The target is a response regulatory domain-containing protein from an unclassified Betaproteobacterium; domains of this family typically act as switches in bacterial signalling. The binder is a nanobody of 119 residues, numbered here sequentially along the chain rather than by an antibody scheme. All structures and outcomes here are computed: they record how a structure prediction model saw each interface, and nothing was measured at the bench.

Target sequence: MRPAPNVAPLAPGAKRSILCIDDDVPLVRILARKLSLDGYDVRTASDPQTIVAELKKLPSPDLILLDVGLPGISGFDLLHKLRKHPTLSSLPVIMLTGHVTPEDVLHGMTSGADGYVSKPFQFDALAAAIKTVLGME

Starting binder sequence: QVQLVESGGGLVQPGGSLRLSCAASGSGRPLDYMGWYRQAPGEQRESVASMSKYGSTNYADSVKGRFTISRDNAKNTVALQMNSLKPEDTAVYYCHALEAGPGVILRYWGQGTQVTVSS

Structure prediction before any mutation:
């Protein structure tokens, strides 16, 4: 058993699910479309109330894309809460961020994310990161 | 796809030594950071030691002076020399790495190796 992240095998015919948390509605709409074309089930949340509602839904997503710069709530604070959550603590999370360096991650500022993708990003780079974190080819 | 494989764990008496090793495969260049975390039963996983590809190191206060991290960039390996071991060092030790690319940083974990310090 791998320590983390650990993603369960997928039932035949099922799709990996992604929850996109970002307040940039045009970006979220584009991401949802492109990721759906890549074969994912995509849910989105762009405000605090919707974020809470989506995180409570079952089944949990297989991966979360989490923007750092959410209005009223830091994406890192949300990640910290997820890592302390009794049932969500091992969910794979990729942060969408403008300014995080590898040194910042290691210097004790590590939030426990599984990946970081800087904005602006090329979709192909994000798609490859998602496959890597989920253990897909 | 980077994969990390640890070795070198085992049972040792207090005051003894062990050397952990971790090999990374699936990368054509040195990984930007390699290091070790540990997790004891019922506790949170904690950082033990890390080393950048340029040689910069960080150690947890609880292991400074006793543990030494080293790496071989050509082989993409990292090692942890653990001396003066104490029962408190008992844990599963995980190899850890960061791979930085254009606009992307990915974290990788090994499967872990058990270290037990007991009389």
């Amino acid at each position: 058993m791998r320590p983390a992240p650990n993603v369960a095998p997928l039932a035949p015919g099922a799709k990996r699910s992604i929850l996109c948390i970002d307040d940039d509605v045009p970006l979220v709409r584009i991401l949802a479309r492109k990721l759906s074309l890549d074969g994912y089930d995509v849910r989105t949340a762009s405000d605090p109330q919707t974020i809470v509602a989506e995180l409570k839904k079952l089944p949990s997503p297989d991966l979360i894309l989490l923007d750092v710069g959410l209005p009223g709530i830091s994406g890192f604070d949300l990640l910290h809460k997820l890592r302390k959550h009794p049932t969500l603590s091992s969910l794979p999370v990729i942060m969408l961020t403008g300014h995080v360096t590898p040194e910042d991650v290691l210097h004790g500022m590590t939030s426990g994310a599984d990946g970081y993708v800087s904005k602006p990003f090329q979709f192909d780079a994000l798609a490859a990161a998602i496959k890597t974190v989920l253990g897909m080819e | 796809q980077v994969q990390l494989v640890e070795s070198g764990g085992g049972l040792v008496q207090p005051g003894g030594s062990l050397r952990l090793s971790c090999a990374a495969s699936g990368s054509g260049r040195p990984l930007d950071y390699m290091g070790w975390y540990r997790q004891a039963p019922g506790e949170q996983r904690e950082s033990v030691a890390s080393m950048s590809k340029y040689g910069s190191t960080n150690y947890a206060d609880s292991v400074k002076g006793r543990f030494t991290i080293s790496r071989d960039n050509a082989k993409n390996t990292v090692a942890l020399q653990m001396n003066s071991l104490k029962p408190e060092d008992t844990a599963v030790y995980y190899c850890h790495a960061l791979e930085a690319g254009p606009g992307v940083i990915l974290r990788y974990w090994g499967q872990g190796t058990q270290v037990t310090v007991s009389s």

In its modelled pose, the starting design leaned on its third loop, CDR3. Binder residues Gly103, Ile105 and Arg107 paired backbone to backbone with target Ser118, Tyr116 and Asp114, so the loop lay along a target strand much like an extra strand. Around that pairing, binder Leu106 packed on target Ala129 and Thr132, binder Val104 on target Val117, and binder Tyr33 (CDR1) and Leu98 (CDR3) both on target Leu106. Framework residues, including Arg45, Tyr94 and Trp109, touched the target's N-terminal tail near Pro3.

Each trial altered the best design so far, and a variant replaced that design only if it was predicted to do better.

## Trial 1: Leu106Arg and Arg107Leu

This pair of swaps in CDR3 was predicted to weaken binding severely, so the starting design stayed in place. Before the change, binder Leu106 packed on target Ala129 and Thr132, while binder Arg107 hydrogen-bonded to the backbone of target Ala113 and packed on Asp114. Afterwards the model could not place the loop reliably. A likely reason is that the pair put a charge where a greasy side chain had been and removed one beside an acid, though the two effects cannot be separated.

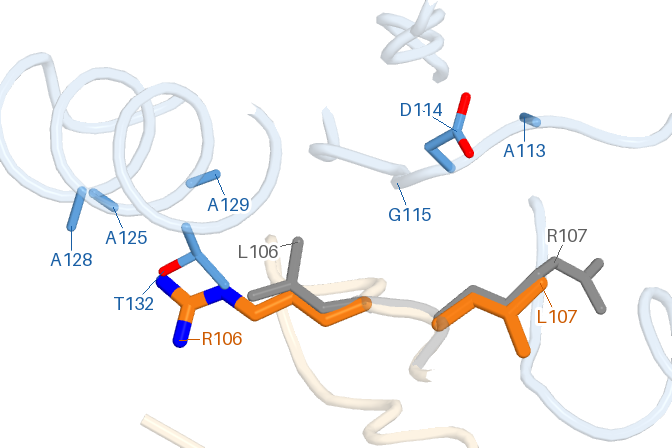
Close-up of Leu106Arg and Arg107Leu, laid onto the earlier design's pose, with the old side chains in gray, the new ones in orange and target residues, including Ala129, Thr132 and Asp114, in blue. Only one of the repeated predictions is pictured each time, with dashes for its possible hydrogen bonds; only those that persist from model to model count as bonds in the text.

## Trial 2: Tyr33Gln and Leu106Lys

The combination of a CDR1 swap and a CDR3 swap was expected to be a much weaker binder, and it was not kept. Binder Tyr33 had rested on target Leu106, and binder Leu106 on target Ala129 and Thr132. Neither replacement was positioned with any certainty. Both new side chains are more polar than the old ones, which probably suited these nonpolar contacts poorly, but the trial does not show which swap did the harm.

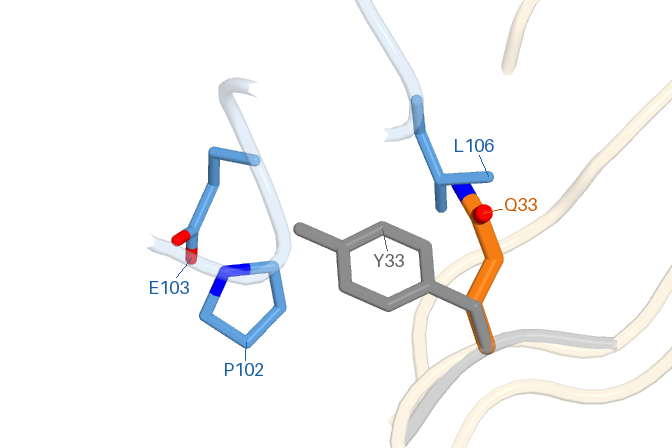
Close-up of Tyr33Gln, laid onto the earlier design's pose, near target Pro102, Glu103 and Leu106.

## Trial 3: Tyr33Phe and Leu106Phe

Here both new side chains were aromatic and nonpolar. The predicted effect was strongly negative, and the best design so far was unchanged. Again the model gave no dependable position for either residue. Greasiness alone was evidently not enough; the larger, flatter ring at 106 may have fitted badly where leucine had packed on target Ala129 and Thr132. With two swaps made together, that remains a suspicion.

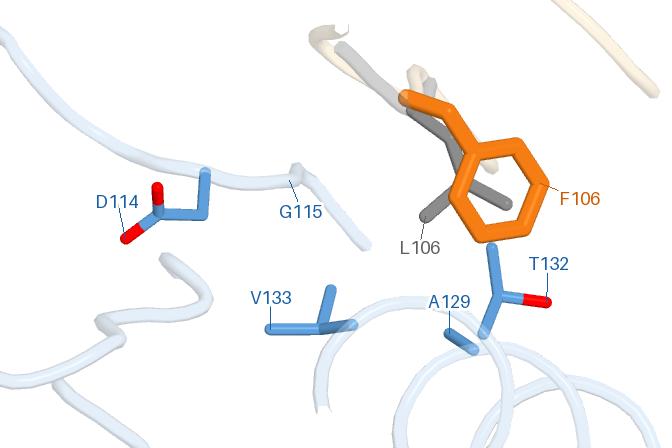
Close-up of Leu106Phe near target Ala129, Thr132 and Val133.

## Trial 4: Tyr33Ser

Alone at position 33, serine was predicted to be roughly neutral, and the best design so far was retained. The small side chain lost the tyrosine's contact with target Leu106 and made no lasting one of its own. Elsewhere, binder Tyr94 let go of target Pro3 while binder Trp109 picked up target Pro5. The tyrosine's contact with Leu106 therefore seems to have contributed little to the starting design.

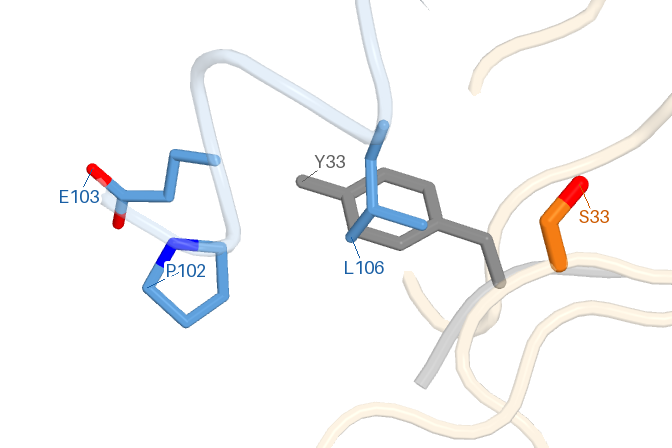
Close-up of Tyr33Ser near target Pro102, Glu103 and Leu106.

## Trial 5: Val104Pro

This CDR3 swap was predicted to be deleterious, to a plain rather than an extreme degree, and was dropped. Proline kept the contact with target Val117 and added target Ala125 and Ala129, yet the whole pose shifted. Binder Leu98 came away from target Leu106, and binder Arg45 and Tyr94 left target Pro3, while binder Tyr33 and His96 moved onto target Met109. Proline's rigid backbone may have disturbed the loop, so that more local packing did not mean a better prediction.

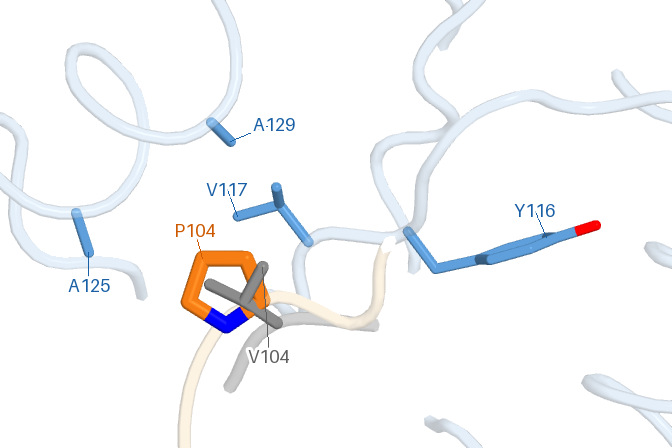
Close-up of Val104Pro near target Tyr116, Val117, Ala125 and Ala129.

## Trial 6: Leu106Thr

Threonine at 106 was expected to be a far weaker binder, and leucine stayed. This was a single swap, so the loss can be assigned to this position. Leucine's packing on target Ala129 and Thr132 gave way to an uncertain placement. Threonine is shorter and carries a polar hydroxyl, so it probably filled this nonpolar contact less well.

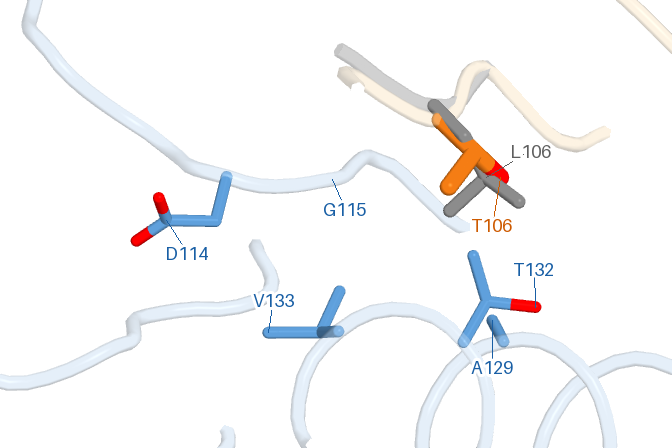
Close-up of Leu106Thr near target Ala129, Thr132 and Val133.

## Trial 7: Ile105Lys

Replacing this CDR3 isoleucine with lysine was predicted to be about neutral, so the swap was not carried forward. The backbone pairing with target Tyr116 survived. The side chain gave up its packing on target Pro102 and Tyr116 and lay against target Val105 instead, presumably through the long, carbon-rich part of lysine. Binder Tyr37 also gained a hydrogen bond to the backbone of target Met109, and binder Val104 reached target Ala125.

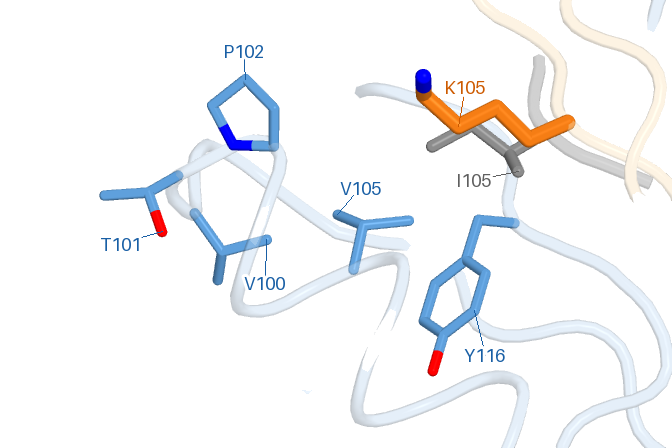
Close-up of Ile105Lys near target Val100, Thr101, Val105 and Tyr116.

## Trial 8: Leu106Gln

Glutamine at 106 was predicted to weaken binding by a large margin, and the best design so far stood. Glutamine is about as long as leucine, but its end is polar. The packing on target Ala129 and Thr132 was replaced by a placement the model did not trust. Since length was roughly preserved, polarity is the more likely problem.

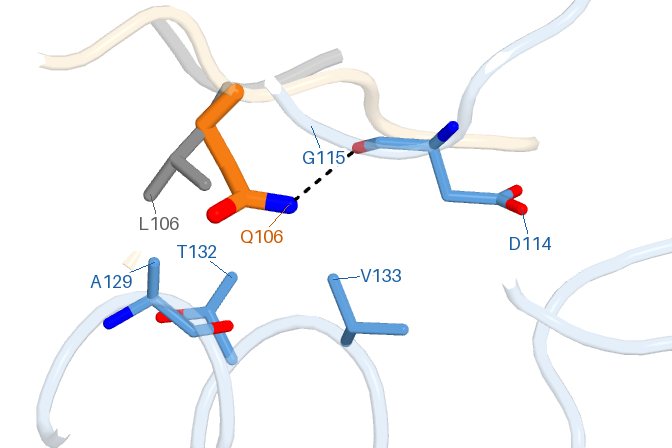
Close-up of Leu106Gln near target Asp114, Ala129 and Thr132.

## Trial 9: Tyr33Glu

Glutamate in CDR1 was predicted to be strongly deleterious, and it was discarded. Tyrosine had packed on target Leu106; the model could not settle where the acid should go. Serine had been tolerated at this same position, so losing the ring does not explain the drop. The negative charge, set against a nonpolar neighbor, is the likelier cause.

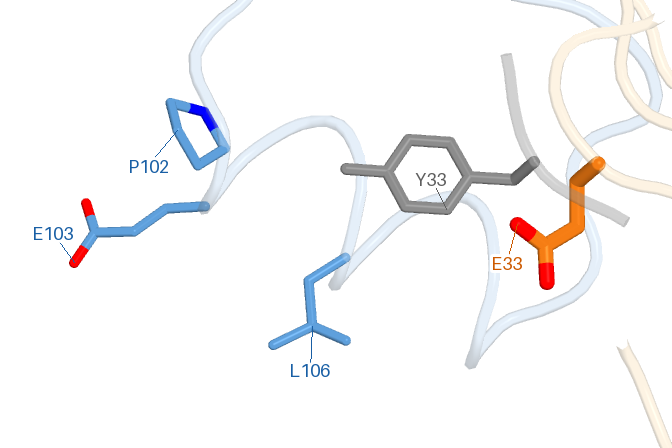
Close-up of Tyr33Glu near target Pro102, Glu103 and Leu106.

## Trial 10: Leu106Asn

The predicted effect of asparagine at 106 was heavily negative, and leucine remained. As before, a side chain that had packed on target Ala129 and Thr132 was exchanged for one with no trustworthy position. Asparagine is both shorter and more polar than leucine, and either property could have hurt.

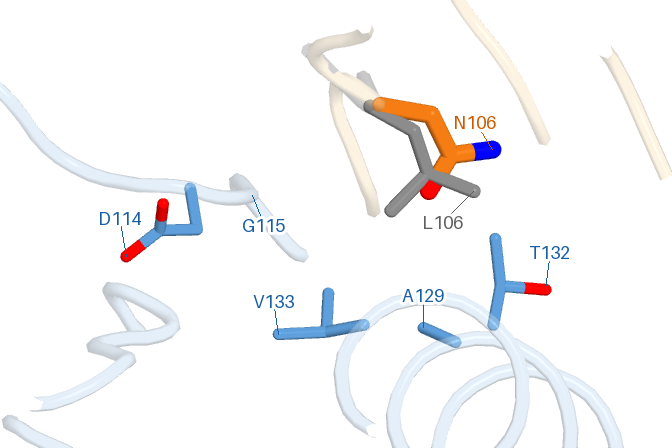
Close-up of Leu106Asn, laid onto the earlier design's pose, near target Ala129, Thr132 and Val133.

## Trial 11: Tyr33Phe and Leu98Val

Together these swaps were predicted to leave binding much as it was, and neither was carried forward. Binder Phe33 kept the contact with target Leu106, whereas binder Val98, shorter than leucine, lost its own. Binder Ile105 also left target Pro102, and the side chain of binder Gln1 gained a hydrogen bond to the backbone of target Met136. Phenylalanine differs from tyrosine only by lacking the hydroxyl, so that group was probably not essential.

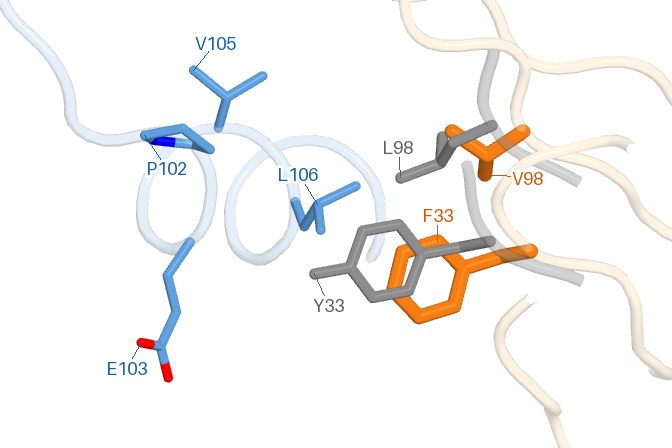
Close-up of Tyr33Phe and Leu98Val near target Val105 and Leu106.

## Trial 12: Val104Ala

Trimming this CDR3 valine to alanine was expected to give a much weaker binder, and the swap was rejected. Valine had packed on target Val117; alanine was left without a reliable placement. The simplest inference is that the smaller side chain offered too little nonpolar surface.

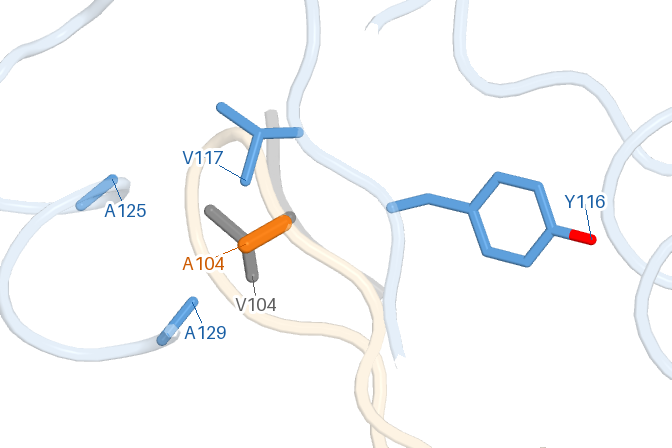
Close-up of Val104Ala near target Tyr116, Val117, Ala125 and Ala129.

## Trial 13: Leu98Tyr

This swap was predicted to strengthen binding, and Leu98Tyr was carried forward into a new best design so far. Binder Leu98 had packed on target Leu106. Binder Tyr98 packed on target Met109, and its side chain hydrogen-bonded to the backbone of target Ala113. The pose shifted: binder Gln44 reached target His85 and Ser89, binder Tyr94 moved from target Pro3 to Pro5, and binder Val104 lost target Val117. Tyrosine's mix of an aromatic ring and a polar hydroxyl plausibly suited this spot.

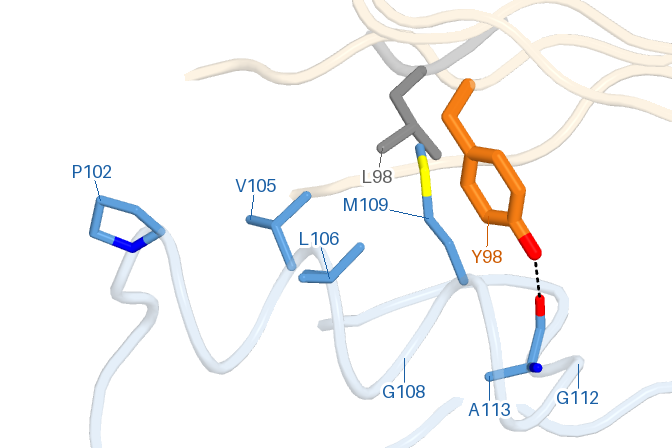
Close-up of Leu98Tyr near target Leu106, Met109 and Ala113.

## Trial 14: Gly103Asp

Tested on the Tyr98 design, aspartate at 103 was predicted to be deleterious, so glycine stayed. The backbone bonds to target Ser118 were all retained, and the new side chain even added another to the same serine. Binder Val104 regained target Val117, and binder Arg107 hydrogen-bonded to the backbone of target Ala113. The listed contacts do not explain the decline.

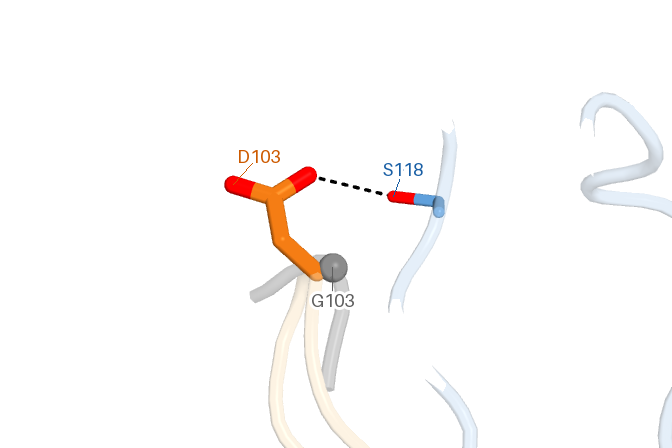
Close-up of Gly103Asp near target Ser118.

## Trial 15: Ser56Ile and Glu99Leu

The predicted effect of this pair, one swap in CDR2 and one in CDR3, was positive, and both joined Tyr98 in the best design so far. Neither original residue had a steady contact with the target, and neither did its replacement. The contacts therefore offer no explanation, and the gain cannot be divided between the two swaps.

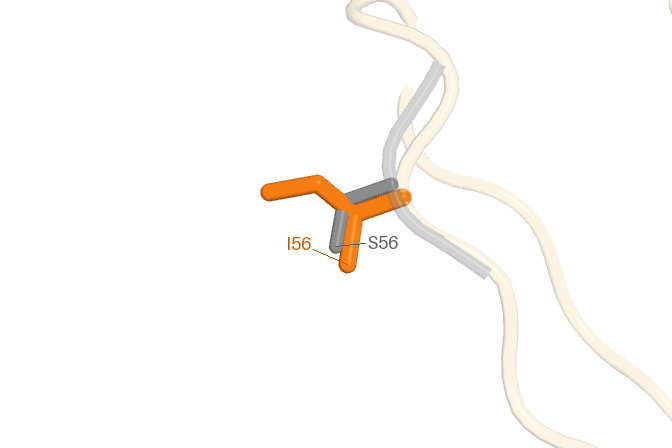
Close-up of Ser56Ile, with no target residue close enough to be drawn.

## Trial 16: Gly101Pro and Ile105Arg

This CDR3 pair was predicted to weaken binding greatly, and neither swap was kept. Binder Ile105 had packed on target Val105 and Tyr116 while pairing with the Tyr116 backbone; Gly101 had touched nothing. Afterwards neither position was modelled with certainty. Lysine at 105 had been tolerated earlier, so positive charge alone may not be the culprit. Stiffening the loop with proline could have contributed, but the trial cannot separate the two.

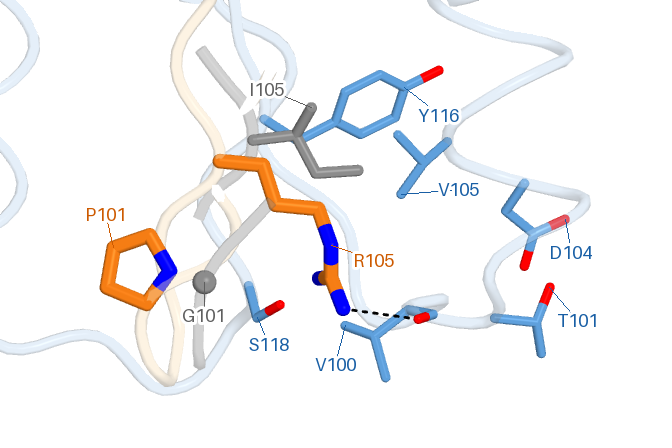
Close-up of Gly101Pro and Ile105Arg near target Val105, Tyr116 and Ser118.

## Trial 17: Tyr33Val

Valine at 33 was predicted to be beneficial, and it was carried forward. In the design it replaced, binder Tyr33 had packed on target Leu106 and Met109. Binder Val33 kept Met109, while binder Ile56 now packed on Leu106. A plausible reading is that a smaller nonpolar side chain preserved the greasy contact and left room for its neighbor.

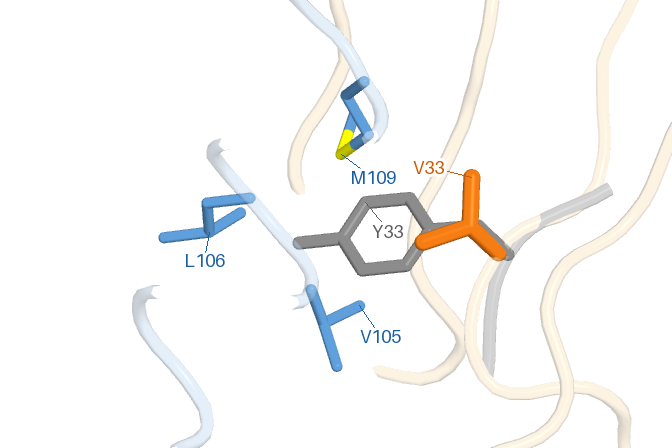
Close-up of Tyr33Val near target Val105, Leu106 and Met109.

## The design that emerged

The best design overall carried Tyr33Val, Ser56Ile, Leu98Tyr and Glu99Leu, and was predicted to be a far stronger binder than the start.

Final binder sequence: QVQLVESGGGLVQPGGSLRLSCAASGSGRPLDVMGWYRQAPGEQRESVASMSKYGITNYADSVKGRFTISRDNAKNTVALQMNSLKPEDTAVYYCHAYLAGPGVILRYWGQGTQVTVSS

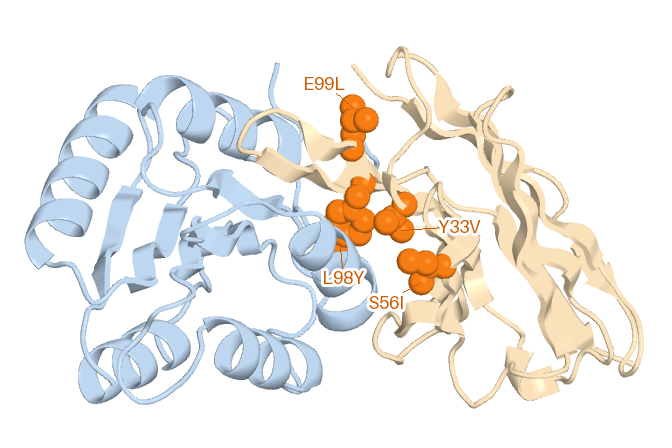
The whole final complex, with the target in pale blue, the binder in pale orange and the side chains that differ from the start as orange spheres.

## What this target wants from a binder

The predictions favor a CDR3 that pairs along the target strand from Asp114 to Ser118, with a leucine at 106 against target Ala129 and Thr132. Threonine, glutamine and asparagine each failed badly there alone; arginine, lysine and phenylalanine failed in company, so their share of the blame is less certain.

At 98, tyrosine is favored, as it can both pack and hydrogen-bond near target Gly108 and Ala113. At 33, a small nonpolar side chain such as valine looks best, serine is tolerated, and glutamate is to be avoided. Glycine is preferred over aspartate at 103. Position 105 is more forgiving: isoleucine packs well on target Val105 and Tyr116, and lysine was neutral. At 104, valine outdid proline and alanine in the starting pose, although it makes no steady contact in the final one.

Some questions stay open. Isoleucine at 56 and leucine at 99 helped as a pair, with credit unassigned, though Ile56 finally packs on target Leu106. Binder Arg107 forms a salt bridge with target Asp114 despite lying near the like-charged Arg83, which argues for keeping it, but it was never swapped alone. Overall, the predictions favor nonpolar side chains against target Leu106, Met109, Ala129 and Thr132, and caution against putting charge or extra polarity there.